# Substitutions in an antibody Fv against TerB

The target is tellurite resistance protein TerB from Myxococcota, possibly a single domain of it.

Target sequence: MSADKQVLESLAFLYLTFGHSTDGQLAADEMRLLAAKLREWAPDTELGDIGELLRSTVASYKAADDKLGEARKITTGLKGTLDDEQLRKVLTDLESIAEADGKVVDEEKAFIEETRAGWF

Starting Fv, numbered sequentially along each chain: VH: EVKLEESGGGLVQPGGSMKLSCVASRFSFDFDPMNWVRQSPEKGLEWVAQIFQLSAWIATHYAESVKGRFTISRDDSKSSVYLQMNNLRAEDTGIYYCTGDEAENWGQGTLVTVSA VL: DIVMTQAAPSVPVTPGESVSISCRSSKSLTDFLGNNWLYWFLQRPGQSPQLLIYRASNRASGVPDRFSGSGSGTAFTLRISRVEAEDVGVYYCMQMHSAPYTFGAGTKLELK

Backbone model:
């Protein structure tokens, strides 16, 4: 089942927040996992279209003044949009992206647990 | 400020090939898309191609009018972006610019003339 | 493809006057965060396009404050207050909301 574009944009932004927050630089392993996870959500979408979605979402991420604040708004919106099984997949994706370089920082752990508590 | 310089244009016959180069003043890095835009009196400004690299994964996108004939590529070790143009047509004539993300910086352009 | 329309092909102006240039898009340029992916460029005779306004309302570095952008969704305006001789040229709008990115046909600013 392929997620619609608005959900994919929301997920990409949310997943970027975890990739960007690991050490102040973009971690290649986390970005590779981000692209793979988006492909899982949209298996019928061509790679060129996934690439454009990533480009536009990276541009939106760079443009956001309060990246963490936007990520929190996104988790609130996803609660109203996704079912419980899908919400659990989002949390699993976040854990995978956060662990991609072999480290999970305390802020990422806290965000995931806060989100889990708010969703369930 | 990033400075961009295009080169490689010139006169070419229909059906011919040409490769354009764009050199940037700083190293390219992941997540910075690069574009080619062309300009002609008949069509005005036209976006041609984009390359966006995400670590080992590369996304390219093309205007329908050039798909299958043009290939965008990059070589980060040379801070360069390329446009390989094959099977050129008269309507490909124009000034070709490279631009960075959000078209903040433009080079001076390189003229491509496709004429018999 | 998103069609960008600049209805006026030219606008005559007297130095010192203010002018507005309009641009419309065939689809909303607003993203899920509220950004409007509309850009304004000036091309002076014999030069490359120069970015003036990014994401509808933000002035690019080095652009005088007499240039301002406004609008959202499908309707956008570039305003130039106190026009100077150096402002003559062709003004283009462009969308970067969805590939293929597309440009308006341009509006030529001419001194009377």
């Amino acid at each position: 089942m392929s997620a619609d574009k608005q959900v994919l944009e929301s997920l990409a932004f949310l997943y970027l927040t975890f990739g960007h927050s690991t050490d102040g630089q973009l971690a290649a392993d986390e970005m590779r996992l981000l692209a793979a996870k988006l492909r899982e959500w949209a298996p019928d979408t061509e790679l060129g279209d996934i690439g454009e979605l990533l480009r536009s979402t990276v541009a939106s991420y760079k443009a956001a003044d309060d990246k963490l604040g936007e990520a929190r708004k996104i988790t609130t919106g996803l609660k109203g949009t996704l079912d419980d099984e899908q919400l659990r997949k989002v949390l699993t994706d976040l854990e995978s992206i956060a662990e991609a370089d072999g480290k999970v920082v305390d802020e990422e752990k806290a965000f995931i647990e806060e989100t889990r508590a708010g969703w369930f | 400020e990033v400075k961009l310089e295009e080169s490689g244009g010139g006169l070419v016959q229909p059906g011919g090939s040409m490769k354009l180069s764009c050199v940037a003043s700083r190293f390219s890095f992941d997540f910075d898309p690069m574009n080619w835009v062309r300009q002609s009196p008949e069509k005005g400004l036209e976006w041609v191609a984009q390359i966006f690299q995400l670590s080992a994964w590369i996304a390219t996108h093309y205007a329908e009018s050039v798909k299958g004939r043009f290939t965008i590529s990059r070589d980060d070790s040379k801070s360069s972006v390329y446009l390989q143009m094959n099977n050129l047509r008269a309507e490909d004539t124009g000034i070709y610019y490279c631009t960075g993300d959000e078209a903040e910086n433009w080079g001076q352009g390189t003229l491509v003339t496709v004429s018999a | 493809d998103i069609v960008m329309t600049q209805a006026a092909p030219s606008v005559p102006v007297t130095p010192g006057e203010s002018v507005s240039i309009s641009c419309r898009s065939s689809k909303s340029l607003t993203d899920f965060l509220g950004n409007n992916w509309l850009y304004w460029f000036l091309q002076r005779p014999g030069q490359s396009p120069q970015l003036l306004i990014y994401r509808a309302s933000n002035r690019a570095s080095g652009v005088p404050d007499r240039f301002s952008g406004s609008g959202s969704g499908t309707a956008f305006t570039l305003r130039i207050s106190r026009v100077e001789a150096e402002d003559v040229g062709v003004y283009y709008c462009m969308q970067m909301h969805s590939a293929p990115y597309t440009f308006g046909a341009g509006t030529k600013l001419e001194l009377k």

Every structure and binding effect described here is computed, not measured.

## VH F31G and VL F32S

Problem: Should this design be expected to bind worse than the starting Fv?

Solution: Yes, far worse. Originally, VH F31 in CDR-H1 rests against target L26, M31 and V58, and VL F32 in CDR-L1 against target E9 and F13. Without both rings, no reliable complex emerges. Lost packing is the likely cause, though neither substitution can be blamed alone.

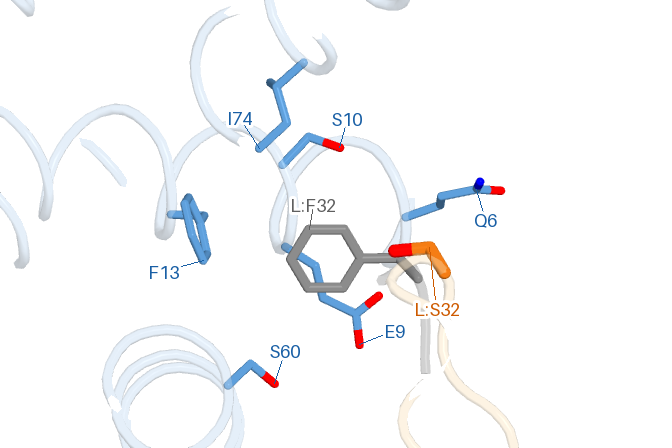
VL F32S is overlaid on the earlier pose near target E9 and F13, with the old side chain gray, the new one orange and target residues blue. Here and below, any dashes link polar atoms that lie close in one sampled model; the text counts only contacts that most of the models share.

## VL D31S

Problem: Is predicted binding better after VL D31S, or not?

Solution: No, it is much worse. VL D31 hydrogen-bonds to target S60. Serine can also form hydrogen bonds, but it is shorter and uncharged, and this design has no dependable pose.

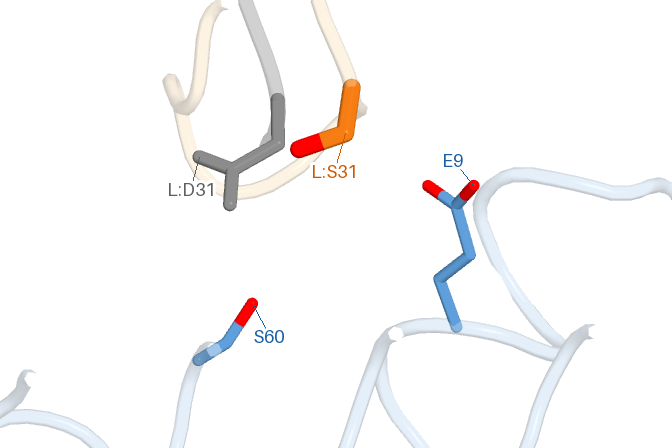
VL D31S is shown with target E9 and S60.

## VL D31L

Problem: Does VL D31L strengthen modelled binding?

Solution: No, it weakens it greatly, leaving the pose uncertain. Leucine is about the size of aspartate, but its side chain cannot hydrogen-bond to target S60. Taken with the serine result, this suggests that the carboxylate itself matters.

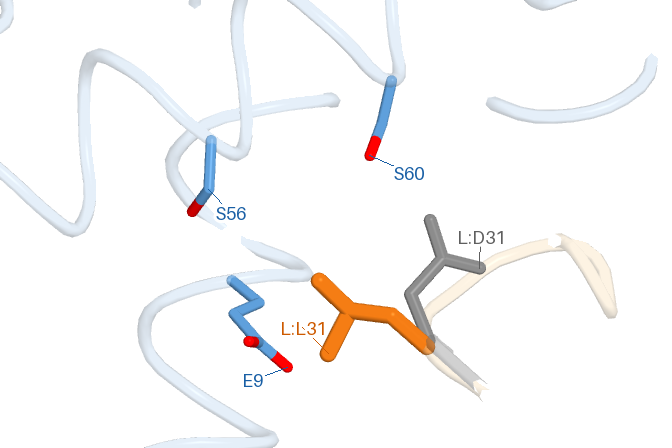
VL D31L is overlaid on the earlier pose beside target E9, S56 and S60.

## VH D101Q

Problem: Does VH D101Q make the Fv a weaker binder in the prediction?

Solution: Yes, far weaker. VH D101 in CDR-H3 forms a salt bridge with target R55. Glutamine is polar but neutral, and losing the charge pair may be why no convincing complex forms.

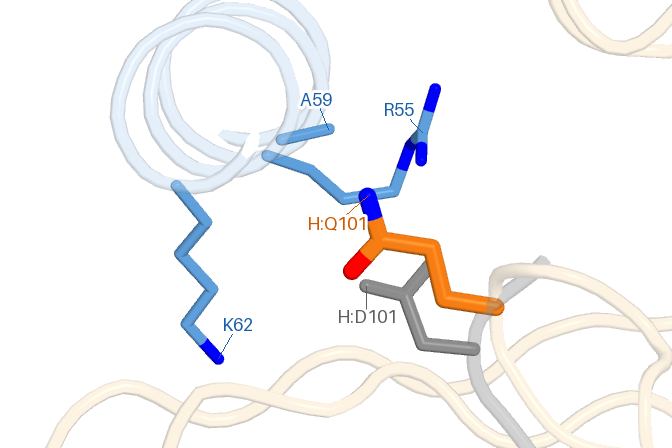
VH D101Q is shown with target R55, A59 and K62.

## VL F32I

Problem: Is VL F32I predicted to give stronger binding, weaker binding or no change?

Solution: Much weaker binding, with no trustworthy pose. Isoleucine is still hydrophobic, so the contact with target E9 and F13 seems to need the reach or flat face of a ring. The starting Fv remains the current lead.

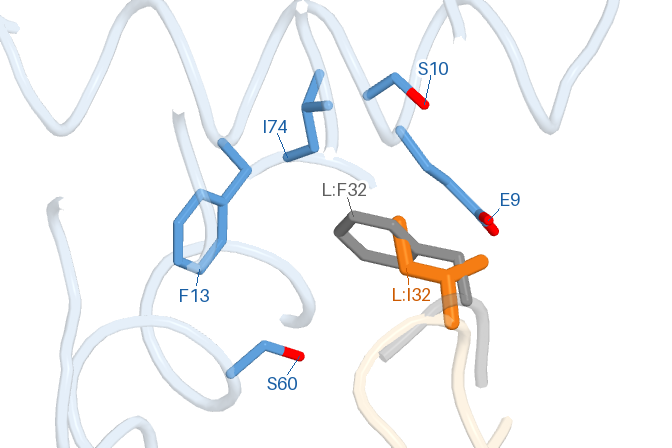
VL F32I is shown with target E9, S10 and F13.

## VH W57F and VL M96Y

Problem: Should we expect this pair to bind worse than the current lead?

Solution: No, it should bind better, and it becomes the current lead. At VH 57 in CDR-H2, tryptophan lies against target L47 and I50, whereas the smaller phenylalanine meets target G51 and L54. At VL 96 in CDR-L3, methionine's backbone hydrogen bond to target R55 gives way to tyrosine packing on that arginine. Either ring may fit better, but their contributions cannot be separated.

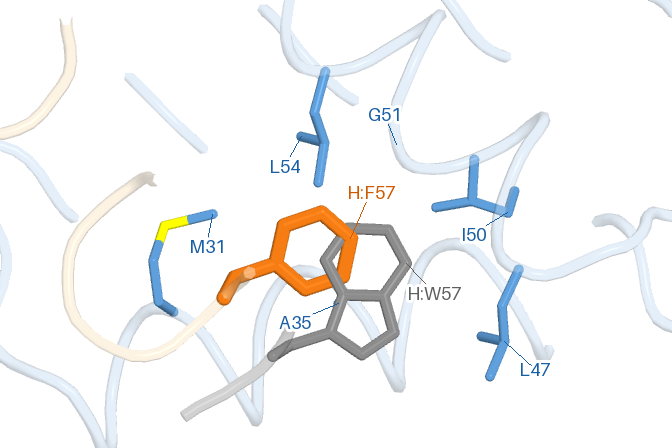
VH W57F is shown with target L47, I50, G51 and L54.

## VH D32L and VL N35L

Problem: Is computed binding better after these two substitutions?

Solution: No, it is far worse, and the Fv cannot be placed reliably. In the current lead, VH D32 forms a salt bridge with target K62, while VL N35 only grazes target S60. Losing the salt bridge is a plausible cause, but neither leucine is tested alone.

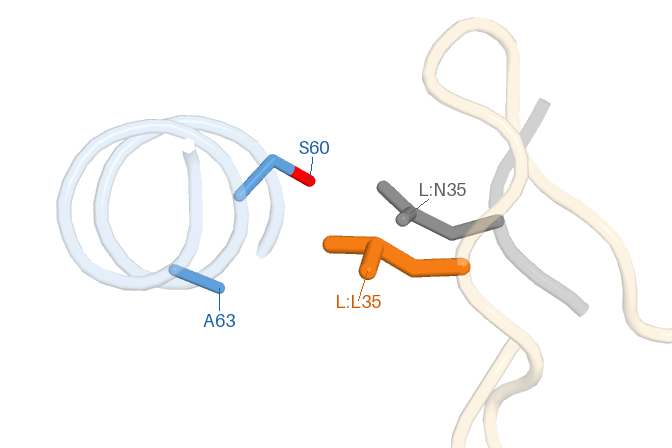
VL N35L is shown with target S60 and A63.

## VH L54I

Problem: Does VH L54I strengthen predicted binding?

Solution: No, it stays about the same, so the leucine is kept. Leucine contacts target L26 and M31, and isoleucine retains only M31. Neighboring VH S55 also loses a hydrogen bond to the backbone of target A28. These losses apparently cost little.

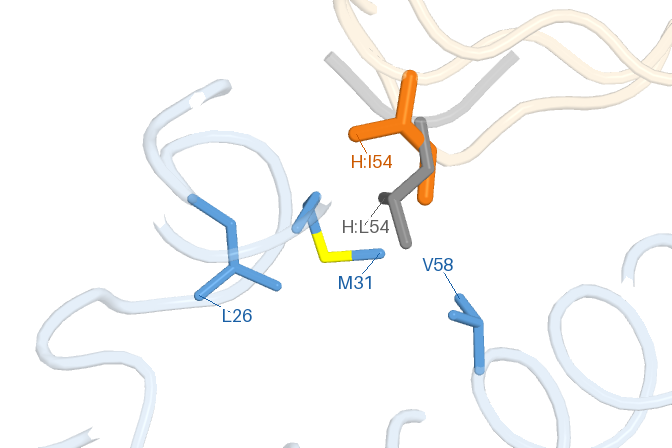
VH L54I is shown with target L26, M31 and V58.

## VH F57L and VH D101L

Problem: Do these substitutions make the modelled Fv a weaker binder?

Solution: Yes, a much weaker one, without a credible pose. The design removes both the ring against target G51 and L54 and the VH D101 salt bridge, which in the current lead goes to target K62. The earlier glutamine result hints that losing the charge could be enough, so the effect of F57L remains unknown.

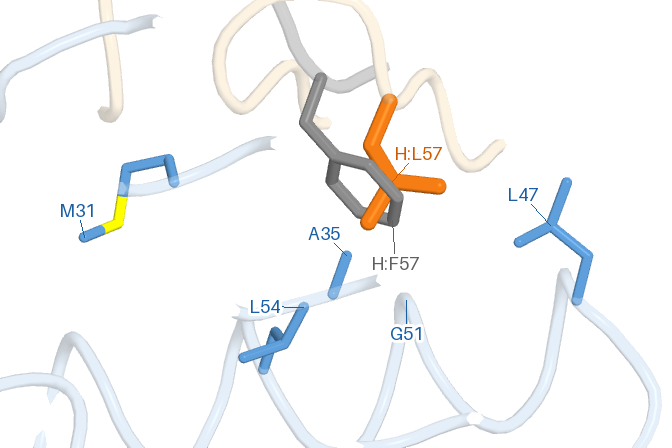
VH F57L is shown with target M31, G51 and L54.

## VL Y101F

Problem: Where does the prediction place VL Y101F: stronger, weaker or unchanged?

Solution: Stronger, and it becomes the current lead. This CDR-L3 tyrosine hydrogen-bonds to target R55, whereas phenylalanine packs against it. Aromatic rings pair well with arginine, and the hydroxyl's bond may not repay the cost of shedding water.

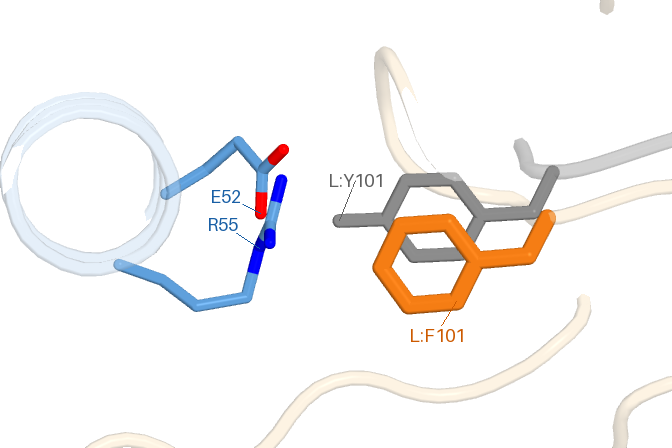
VL Y101F is shown with target E52 and R55.

## VH D32P and VL D31R

Problem: Is this design expected to bind worse than the current lead?

Solution: Yes, far worse, and its pose is unresolved. Proline removes the salt bridge to target K62 and constrains the CDR-H1 backbone. Arginine puts a long, positive side chain where aspartate bonds to target S60. Either could be responsible.

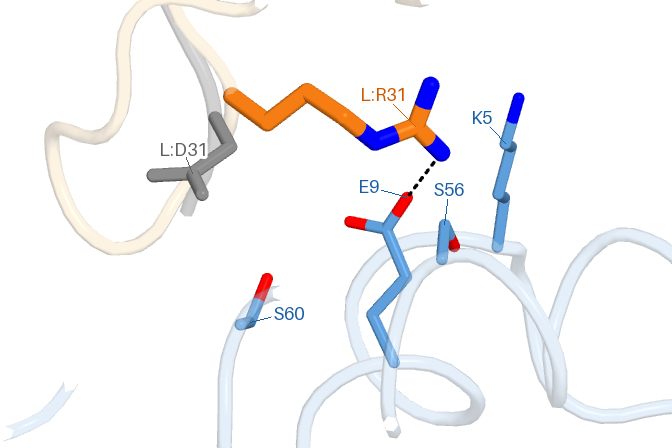
VL D31R is shown with target K5, E9, S56 and S60.

## VH F31W and VL A99L

Problem: Is modelled binding better after this pair, or not?

Solution: Better, yes, and both substitutions are carried forward. By now, VH F31 has only a backbone hydrogen bond to target K62. Tryptophan keeps it and packs against target L16, H20, L26, V58, Y61 and K62. VL L99 keeps alanine's backbone bond to target E52 and adds packing there. Elsewhere, VH A56 meets target R32, and framework VH H61 shifts from target E52 to G51. Filling the largely hydrophobic patch around the tryptophan is an appealing explanation, although the leucine may share the credit.

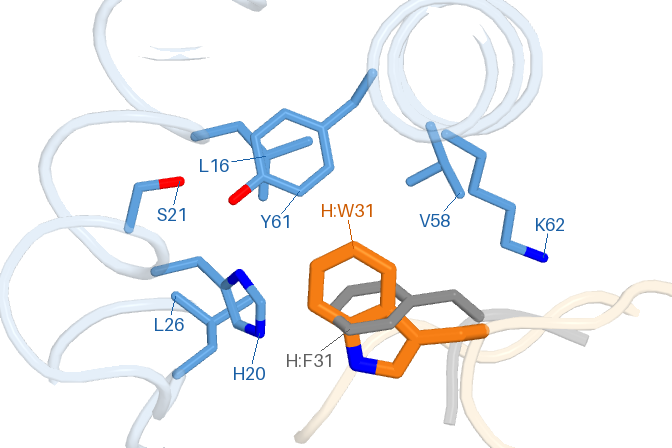
VH F31W is shown with target L16, H20, L26, V58, Y61 and K62.

## VH S55W and VL F101E

Problem: Do these substitutions strengthen computed binding?

Solution: No, it becomes far weaker. VH S55 hydrogen-bonds to the backbone of target L26 and packs against L26 and M31. Tryptophan loses the bond and lies against target A27, A28 and M31. VL E101, despite its complementary charge, makes no stable contact where phenylalanine meets target R55. VH H61 regains target E52, but VH W31 loses its bond to target K62, and VH L54 leaves target L26 and V58. Added bulk, the missing ring or both may unsettle the interface.

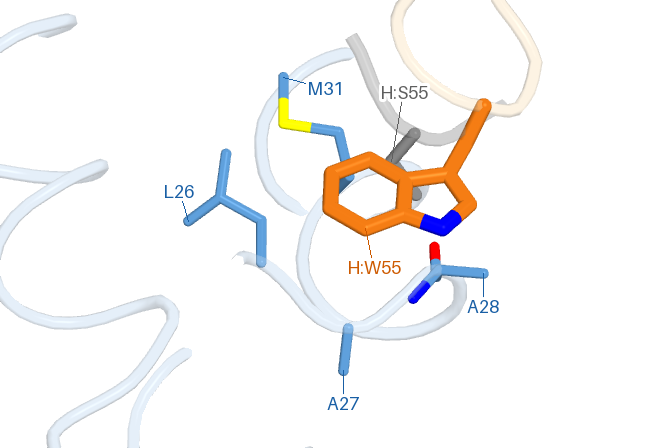
VH S55W is shown with target L26, A27, A28 and M31, with the old binder overlaid on the new pose.

## VL Y96F

Problem: Does VL Y96F make the Fv a weaker predicted binder?

Solution: Yes, weaker, so the tyrosine stays. In the current lead it only brushes target R55 and A59, and phenylalanine brushes just R55. Farther away, VH S55, A56 and H61 lose packing on target L26, R32 and G51, respectively, while VH S55 gains a bond to the target A28 backbone. The faint local contacts do not explain the result.

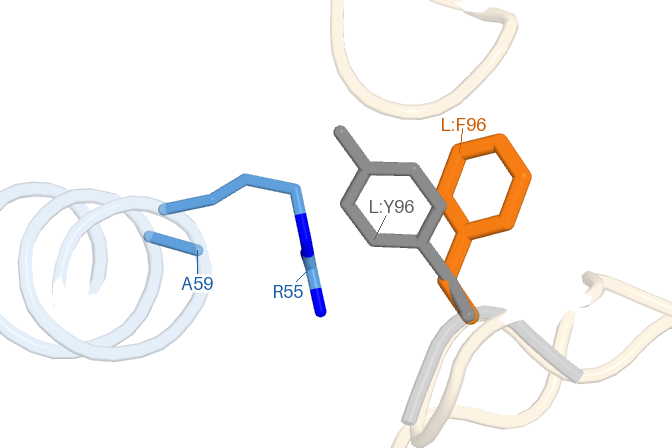
VL Y96F is shown with target R55 and A59.

## What the predictions favor

The best design carries VH F31W and W57F with VL M96Y, A99L and Y101F. It has a confidently modelled interface and is predicted to bind far better than the starting Fv.

Final sequence: VH: EVKLEESGGGLVQPGGSMKLSCVASRFSFDWDPMNWVRQSPEKGLEWVAQIFQLSAFIATHYAESVKGRFTISRDDSKSSVYLQMNNLRAEDTGIYYCTGDEAENWGQGTLVTVSA VL: DIVMTQAAPSVPVTPGESVSISCRSSKSLTDFLGNNWLYWFLQRPGQSPQLLIYRASNRASGVPDRFSGSGSGTAFTLRISRVEAEDVGVYYCMQYHSLPFTFGAGTKLELK

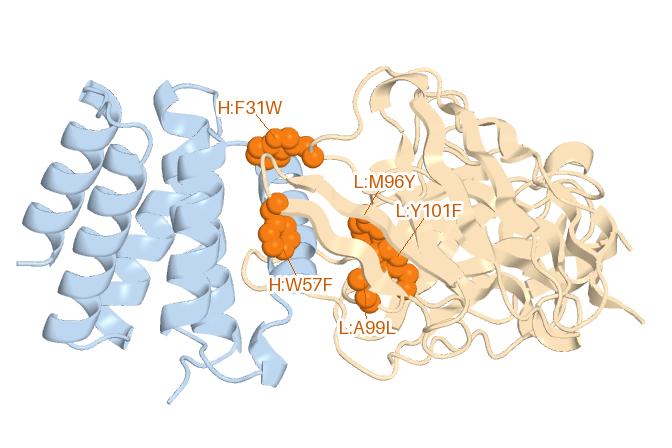
The final complex shows the target in pale blue and the binder in pale orange, with substituted side chains as orange spheres.

The predictions favor aromatic rings at VL 32 against target F13 and at VL 101 against target R55, where phenylalanine beats tyrosine. At VL 96, tyrosine is preferred instead. Tryptophan at VH 31, phenylalanine at VH 57 and leucine at VL 99 also pack against the target, though each is supported only as part of a pair. VH 54 accepts leucine or isoleucine.

They also favor aspartate at VL 31 for target S60, and at VH 101 and probably VH 32 for target K62. Avoid replacing these carboxylates, removing the VL F32 ring, or combining a bulky VH 55 with an acidic VL 101.